Engineer: The target is a polyketide cyclase from Chloroflexota, possibly one domain of it.

Target sequence: MAAQFQHSQVIDRPIDKVFHFMVNEHVRNHPRWDPDIELWLEAERPIEVGTVIRRRNRRSGKPVEGTMQVVEYDHNRAFGMLIHDGPIKMNGRITFEPTGDDSTIVTTYFELPDMDESMDKTFLMRRLEESGKVRKKLIESEIKE

Starting minibinder: SLRRELREYDRAYREIKREARRLLRDEPDLREVLEDIDIAYRQARKARRPAELRFLHQALLGVIHEARKRARRRQ

Predicted complex (target, then binder):
Amino acid sequence: MAAQFQHSQVIDRPIDKVFHFMVNEHVRNHPRWDPDIELWLEAERPIEVGTVIRRRNRRSGKPVEGTMQVVEYDHNRAFGMLIHDGPIKMNGRITFEPTGDDSTIVTTYFELPDMDESMDKTFLMRRLEESGKVRKKLIESEIKE
Amino acid sequence: SLRRELREYDRAYREIKREARRLLRDEPDLREVLEDIDIAYRQARKARRPAELRFLHQALLGVIHEARKRARRRQ
């Protein structure tokens, strides 16, 4: 069974704005909440199913080349990715749900298919929580209500 | 062999962890992360799961990298 992680947060901005920031402008904005990650497109194209985003992860102190392939795009509802971070495979999914008039519930799902379900997840959960706090602040500071 | 692979991970892990402990003396939040990684490592090692050990080595290197970045900012 693959190791699975989930993190939810409330971002106090409308769903159209949150989704656009996190998904449509993913390449520009992801490194702003996770500065060890560089993202780029080999050719200009919209974020849609089949889009391949190149990635370089410098968290270990040396660059690790990889890719993110968009496998799910459901406007204002879901964004799914197959990620290769060097030899490590990860499946990511982000869901969006409105709560009230001007707030969005954002849930990030993470799966590591090569890792056992019984894996201690504490440090990964701390990482997800920390990056989530940075992302919330960034979105709420940049997007006006 | 699996046994040889696991011994190589153990050697590398001990060396990296020693360096991490030195760098993290004054970094309580990173020390907490190191402890979480160490718990996960001991469990994965007991279960003889090299893919998890490989992942945890990358996580440990990440802690060291962050510690070194913070040290440079203080100089």

Analyst: Every structure and outcome here is computed, and none has been confirmed by experiment.

Engineer: Does Q43V compromise binding relative to the starting template?

Analyst: Yes, it is predicted to. The binder's Q43, in helix 2, only grazes the target's D120, and with valine the complex cannot be modelled reliably. So faint a contact does not explain the loss. The template stays.

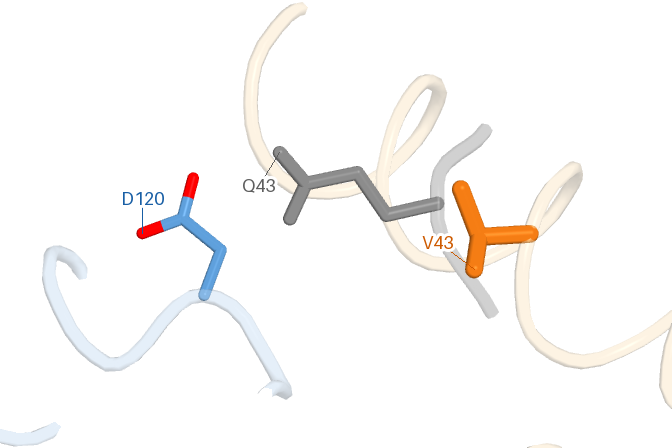
Q43V beside the target's D120, with the old side chain gray, the new one orange and target residues blue. Dashes in these pictures mark polar contacts in a single prediction; only those that persist from model to model count as bonds in the text.

Engineer: Do D36F and F55Y together make it a weaker binder?

Analyst: Yes, weaker in the prediction, with no dependable pose. The binder's D36, in helix 2, lies against the target's T122 and F123 and forms a salt bridge with R126, which phenylalanine cannot do. The binder's F55, in helix 3, nestles among the target's I88, L112, M115, M119, F123 and L124, a greasy setting for tyrosine's hydroxyl. Either change could be responsible, and neither is kept.

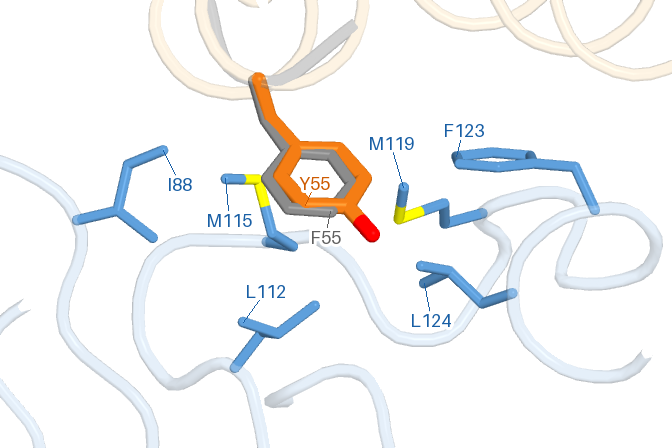
F55Y laid onto the template's pose, among the target's I88, L112, M115, M119, F123 and L124.

Engineer: Will A40V let the binder engage the target more strongly?

Analyst: Yes, much more strongly, according to the model. Alanine at this helix 2 position hardly reaches the target's D120 and F123, whereas valine rests against the F123 ring. The binder's I39 also gains contact with T122 and F123, while its I37 leaves F123. Better nonpolar cover for that ring probably drives the gain. A40V enters the template.

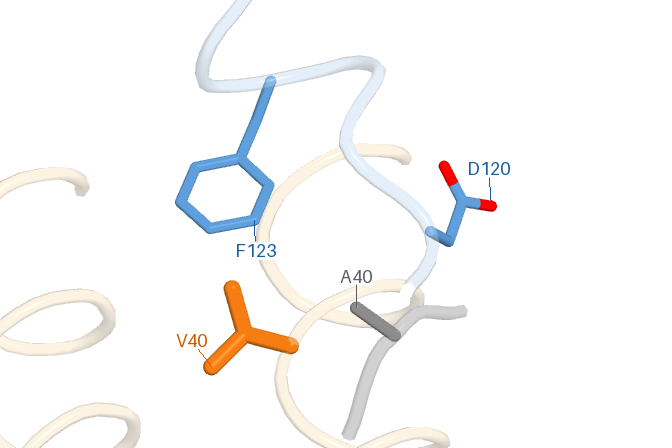
A40V with the target's D120 and F123.

Engineer: How does L56A alter the interaction?

Analyst: The predicted interaction is greatly diminished. The binder's L56, in helix 3, leans on the target's M115, but alanine keeps no consistent contact. The binder's I39 and V40 also lose F123, which suggests that leucine's bulk supports the surrounding packing. L56 stays.

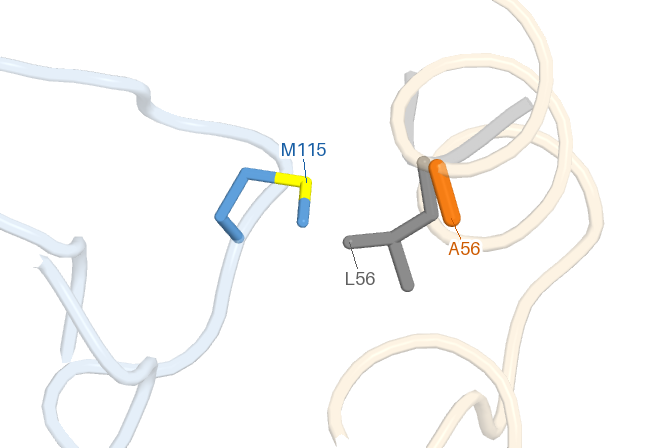
L56A with the target's M115.

Engineer: What would you expect from Q43V and E52Q together?

Analyst: Expect stronger binding, probably. In this template the binder's Q43 touches the target's M119, and valine touches both M119 and D120. In helix 3, the binder's Q52 keeps the glutamate's contact with the target's M115 and adds a hydrogen bond to the D114 backbone. Glutamine can donate that bond and removes a negative charge beside an acidic loop.

Q43V fares worse on its own in the starting design, but A40V is now present too, so the credit cannot be assigned to one change. Both join the template.

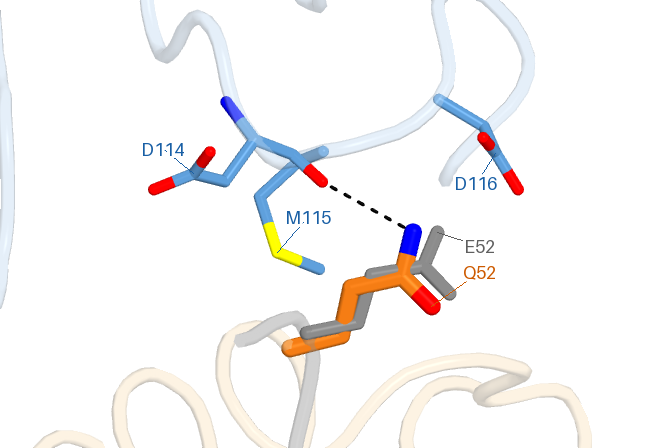
E52Q with the target's D114, M115 and D116.

Engineer: Should A51V be avoided?

Analyst: Yes, predicted binding drops sharply, and no trustworthy pose emerges. The binder's A51, in helix 3, sits against the target's D114. There may be too little room for a branched side chain, and valine also suits a helix less well than alanine. The template keeps A51.

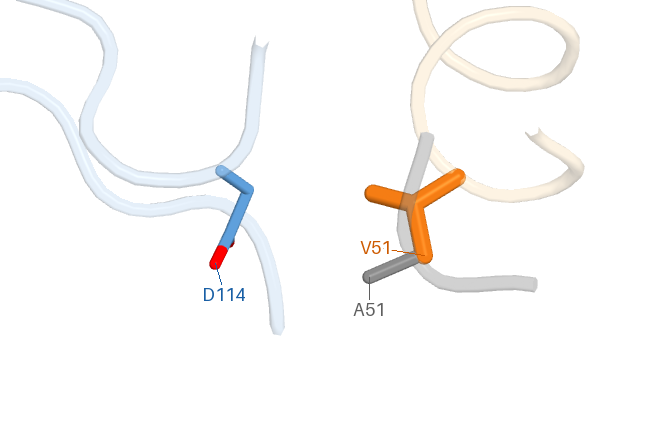
A51V laid onto the template's pose, beside the target's D114.

Engineer: Does E32Q compromise binding relative to the template?

Analyst: Yes, severely in the prediction. The binder's E32, in helix 2, lies along the target's R126 and forms a salt bridge with it. Glutamine has nearly the same shape but no charge, and the binder's placement becomes uncertain. That points to a need for a well-placed carboxylate, so E32 stays.

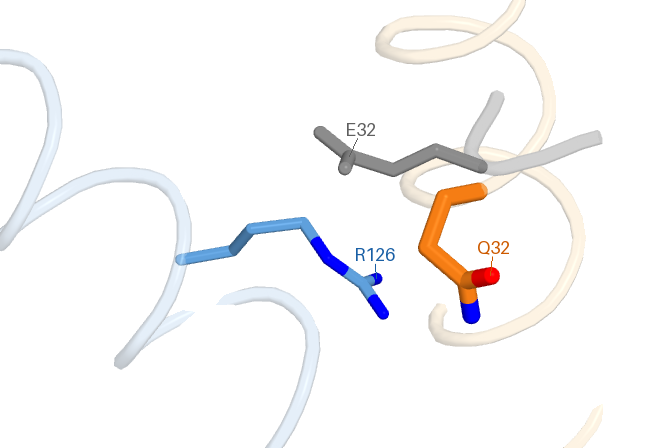
E32Q laid onto the template's pose, beside the target's R126.

Engineer: Can you tell me whether K69E makes this a weaker binder?

Analyst: Yes, it is modelled as weaker. The binder's K69, in helix 3, forms a salt bridge with the target's own D36, a loop residue. Glutamate makes no lasting target contact, as one might expect of an acid facing another acid. The lysine is retained.

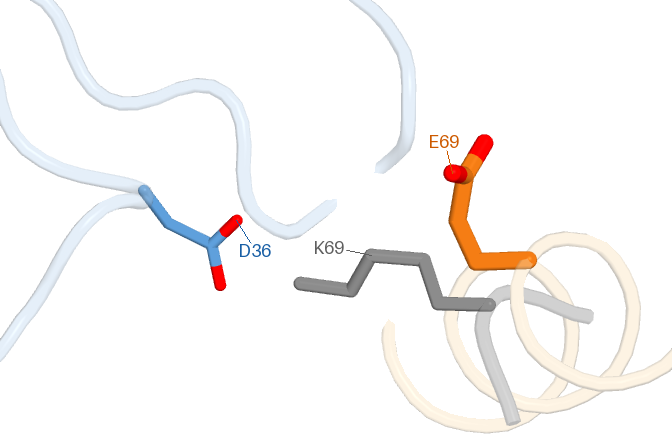
K69E with the target's D36.

Engineer: Will E35R let the binder engage more strongly?

Analyst: No, far less strongly by prediction, and without a credible pose. The binder's E35, in helix 2, is another salt-bridge partner of the target's R126. Arginine removes that pairing and would bring two positive charges together. The template is unchanged.

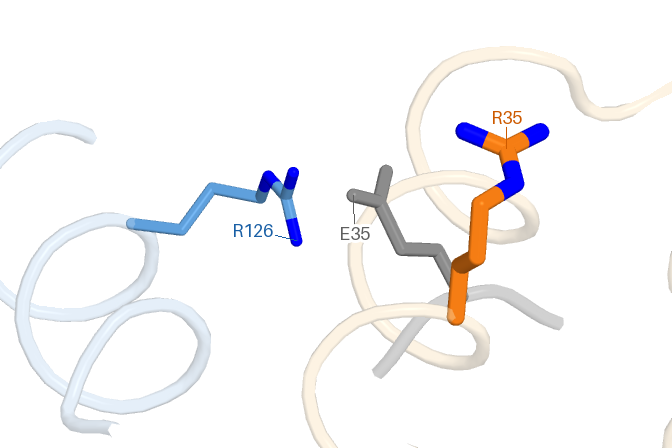
E35R laid onto the template's pose, beside the target's R126.

Engineer: State how L61H alters the interaction.

Analyst: It leaves the predicted interaction about the same. Leucine and histidine at this helix 3 position both rest against the target's S60, so this small polar loop residue seems to accept either neighbor. Elsewhere, the binder's A51 loses its contact with D114 and its Q58 loses a hydrogen bond to S60, at little apparent cost. With no gain, L61 stays.

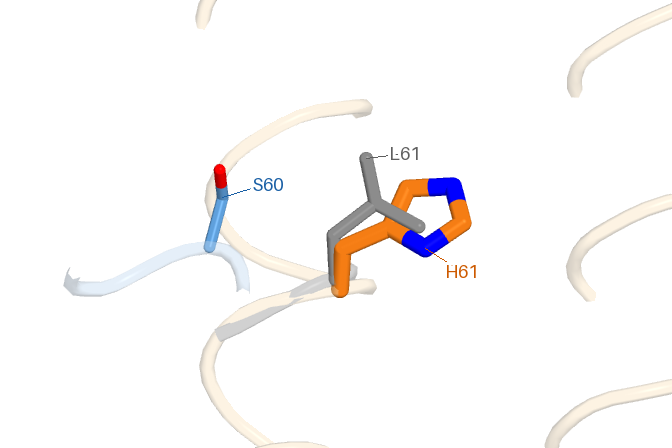
L61H with the target's S60.

Engineer: What would you expect if A59F were applied?

Analyst: Expect stronger binding. The binder's A59, in helix 3, touches only the target's F123, while phenylalanine reaches both F123 and R127. The binder's F55 and L56 gain contact with F123 as well. An aromatic ring suits both another ring and an arginine side chain, and the fuller packing plausibly outweighs the loss of Q58's hydrogen bond to the target's S60. A59F goes into the template.

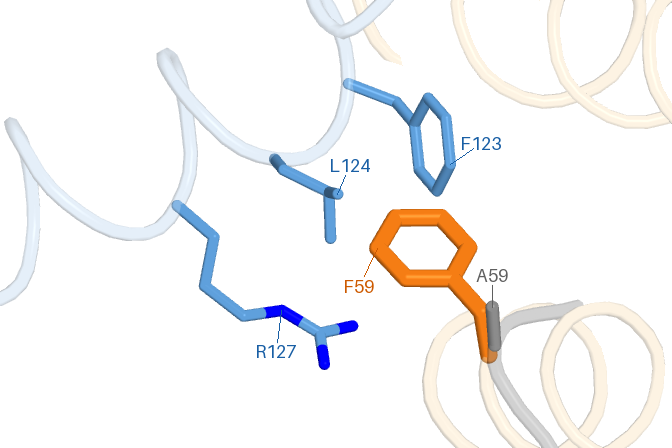
A59F with the target's F123, L124 and R127.

Engineer: Should the combination of E35R and L61V be avoided?

Analyst: Yes, computed binding falls steeply and the pose is unreliable. The binder again gives up E35's salt bridge with the target's R126, and a shorter, branched residue replaces the leucine touching the target's S60. E35R is already very damaging alone, so this says little about valine at 61. Neither is adopted.

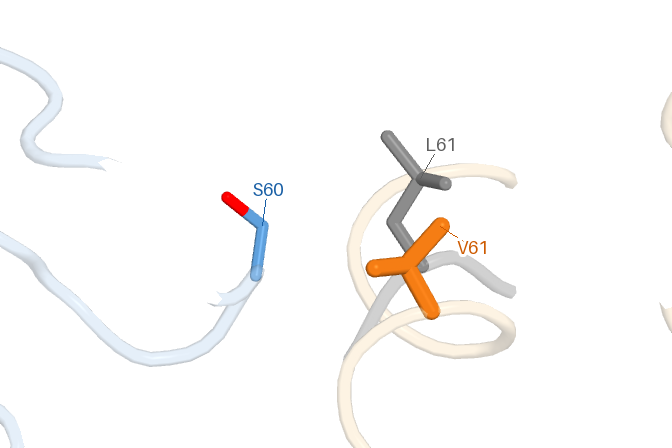
L61V laid onto the template's pose, beside the target's S60.

Engineer: Do E32D and H65F together compromise binding?

Analyst: Yes, the prediction is far worse, with no settled placement. The binder's E32 lies against the target's R126, and aspartate keeps the charge but shortens the reach. The binder's H65, in helix 3, touches the target's S60 and G61, where phenylalanine would offer no hydrogen bonding to a polar loop. The two effects cannot be separated, and both changes are dropped.

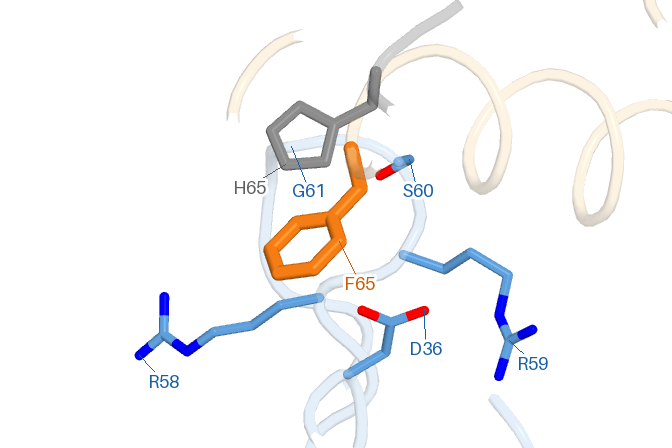
H65F with the target's D36, R58, R59, S60 and G61.

Engineer: I wonder whether R49Y makes this a weaker binder.

Analyst: Yes, much weaker as modelled. The binder's R49, in the loop between helices 2 and 3, forms a salt bridge with the target's D114 and a hydrogen bond to its backbone. Tyrosine cannot supply the positive charge, which may be why no convincing pose remains. R49 stays.

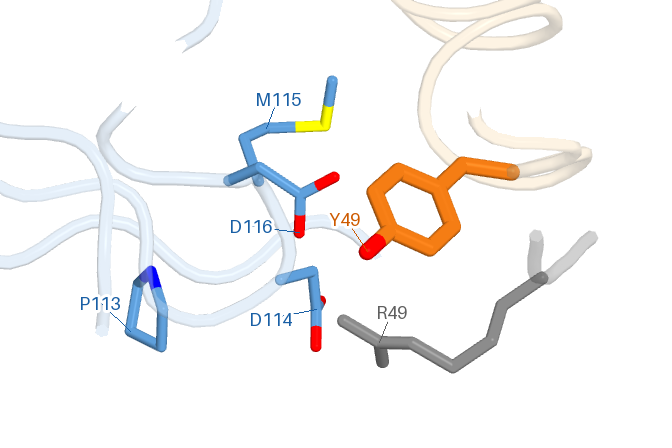
R49Y laid onto the template's pose, beside the target's P113, D114, M115 and D116.

Engineer: Will A51G with L56F let the binder engage more strongly?

Analyst: No, the pair is predicted to engage far less strongly. Glycine at binder position 51 gives up alanine's contact with the target's D114 and may loosen the helix. Phenylalanine at 56 keeps leucine's contacts with the target's M115 and F123 and adds M119, but the binder's Q52 loses a hydrogen bond to D116 and its Q58 leaves I88. This step alone cannot apportion the blame. Neither change is kept.

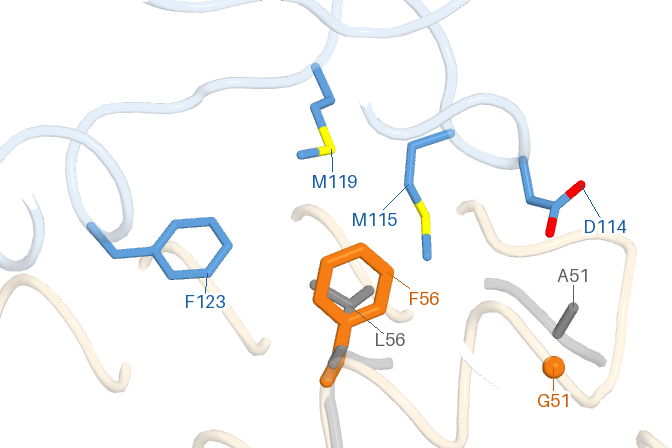
L56F and A51G with the target's D114, M115, M119 and F123.

Engineer: How does L56F by itself alter the interaction?

Analyst: The computed interaction is greatly diminished, and the binder shifts on the target. Its F56 touches M119 in place of M115 and F123. In helix 2, its E32 and E35 lose their contacts with the target's R126, and its D36 leaves F123. Since alanine also fares badly, this position seems to need leucine's size and shape. L56F could account for the previous loss without A51G, and the template stands.

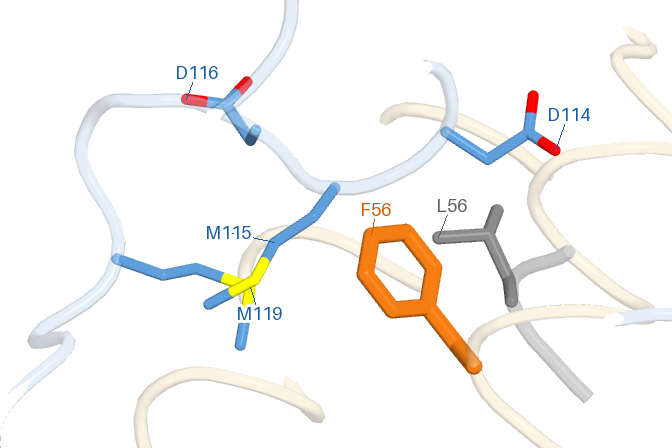
L56F with the old binder laid onto the new pose, near the target's D114, M115, D116 and M119.

Engineer: What would you expect from E35N?

Analyst: Expect much weaker binding, with the pose again in doubt. Asparagine is shorter and neutral, so it cannot keep the binder's salt bridge to the target's R126. Taken with E35R, this suggests that the acid itself matters, since the loss appears even without charge repulsion. E35 stays.

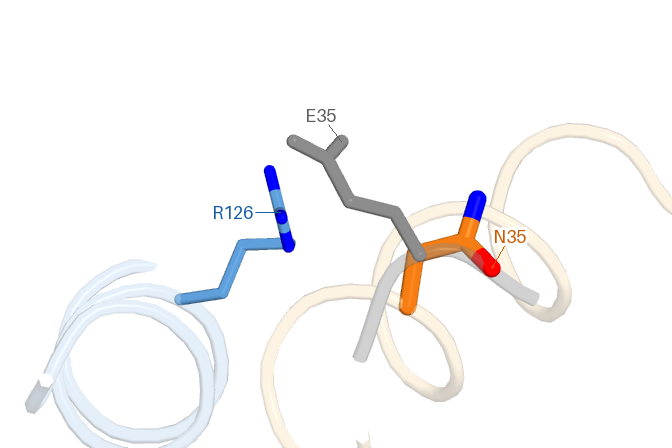
E35N laid onto the template's pose, beside the target's R126.

Engineer: Which design comes out best overall?

Analyst: The template carrying A40V, Q43V, E52Q and A59F. It is predicted to bind far better than the start, and its interface is modelled with confidence.

Final sequence: SLRRELREYDRAYREIKREARRLLRDEPDLREVLEDIDIVYRVARKARRPAQLRFLHQFLLGVIHEARKRARRRQ

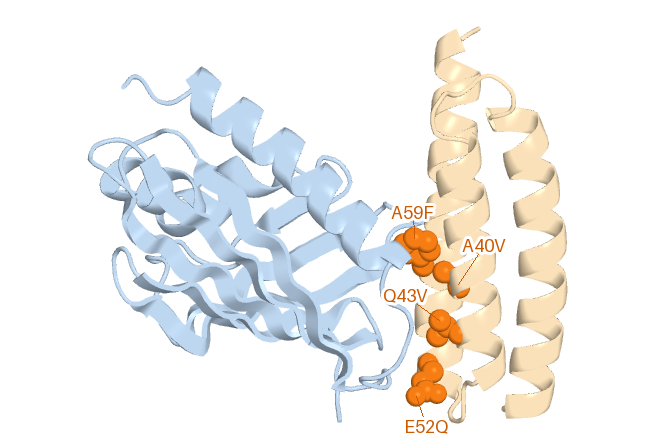
The whole final complex, with the target pale blue, the binder pale orange and the side chains that differ from the start as orange spheres.

Engineer: What does this target want from a binder?

Analyst: The predictions favor close nonpolar packing around the target's F123. The binder supplies it with I39, V40, F55, L56 and F59, and F55 also reaches the target's I88, L112, M115 and L124. Growing alanine to valine at 40 or to phenylalanine at 59 helps, but more bulk is no general rule: leucine at 56 beats both a smaller and a larger residue, and alanine at 51 beats valine.

Around that core, the predictions favor complementary charges. The binder's acidic E32, E35 and D36 gather at the target's R126, its R49 pairs with the target's D114, and its K69 pairs with the target's D36. A neutral Q52 hydrogen bonds to the acidic loop at the target's D114 and D116, though its benefit is seen only together with V43. Binder position 61 is more forgiving and accepts leucine or histidine.

The changes to avoid, on these predictions, are removing the charge at binder positions 32, 35 or 49, reversing it at 35 or 69, and upsetting the close fit at 51 and 56.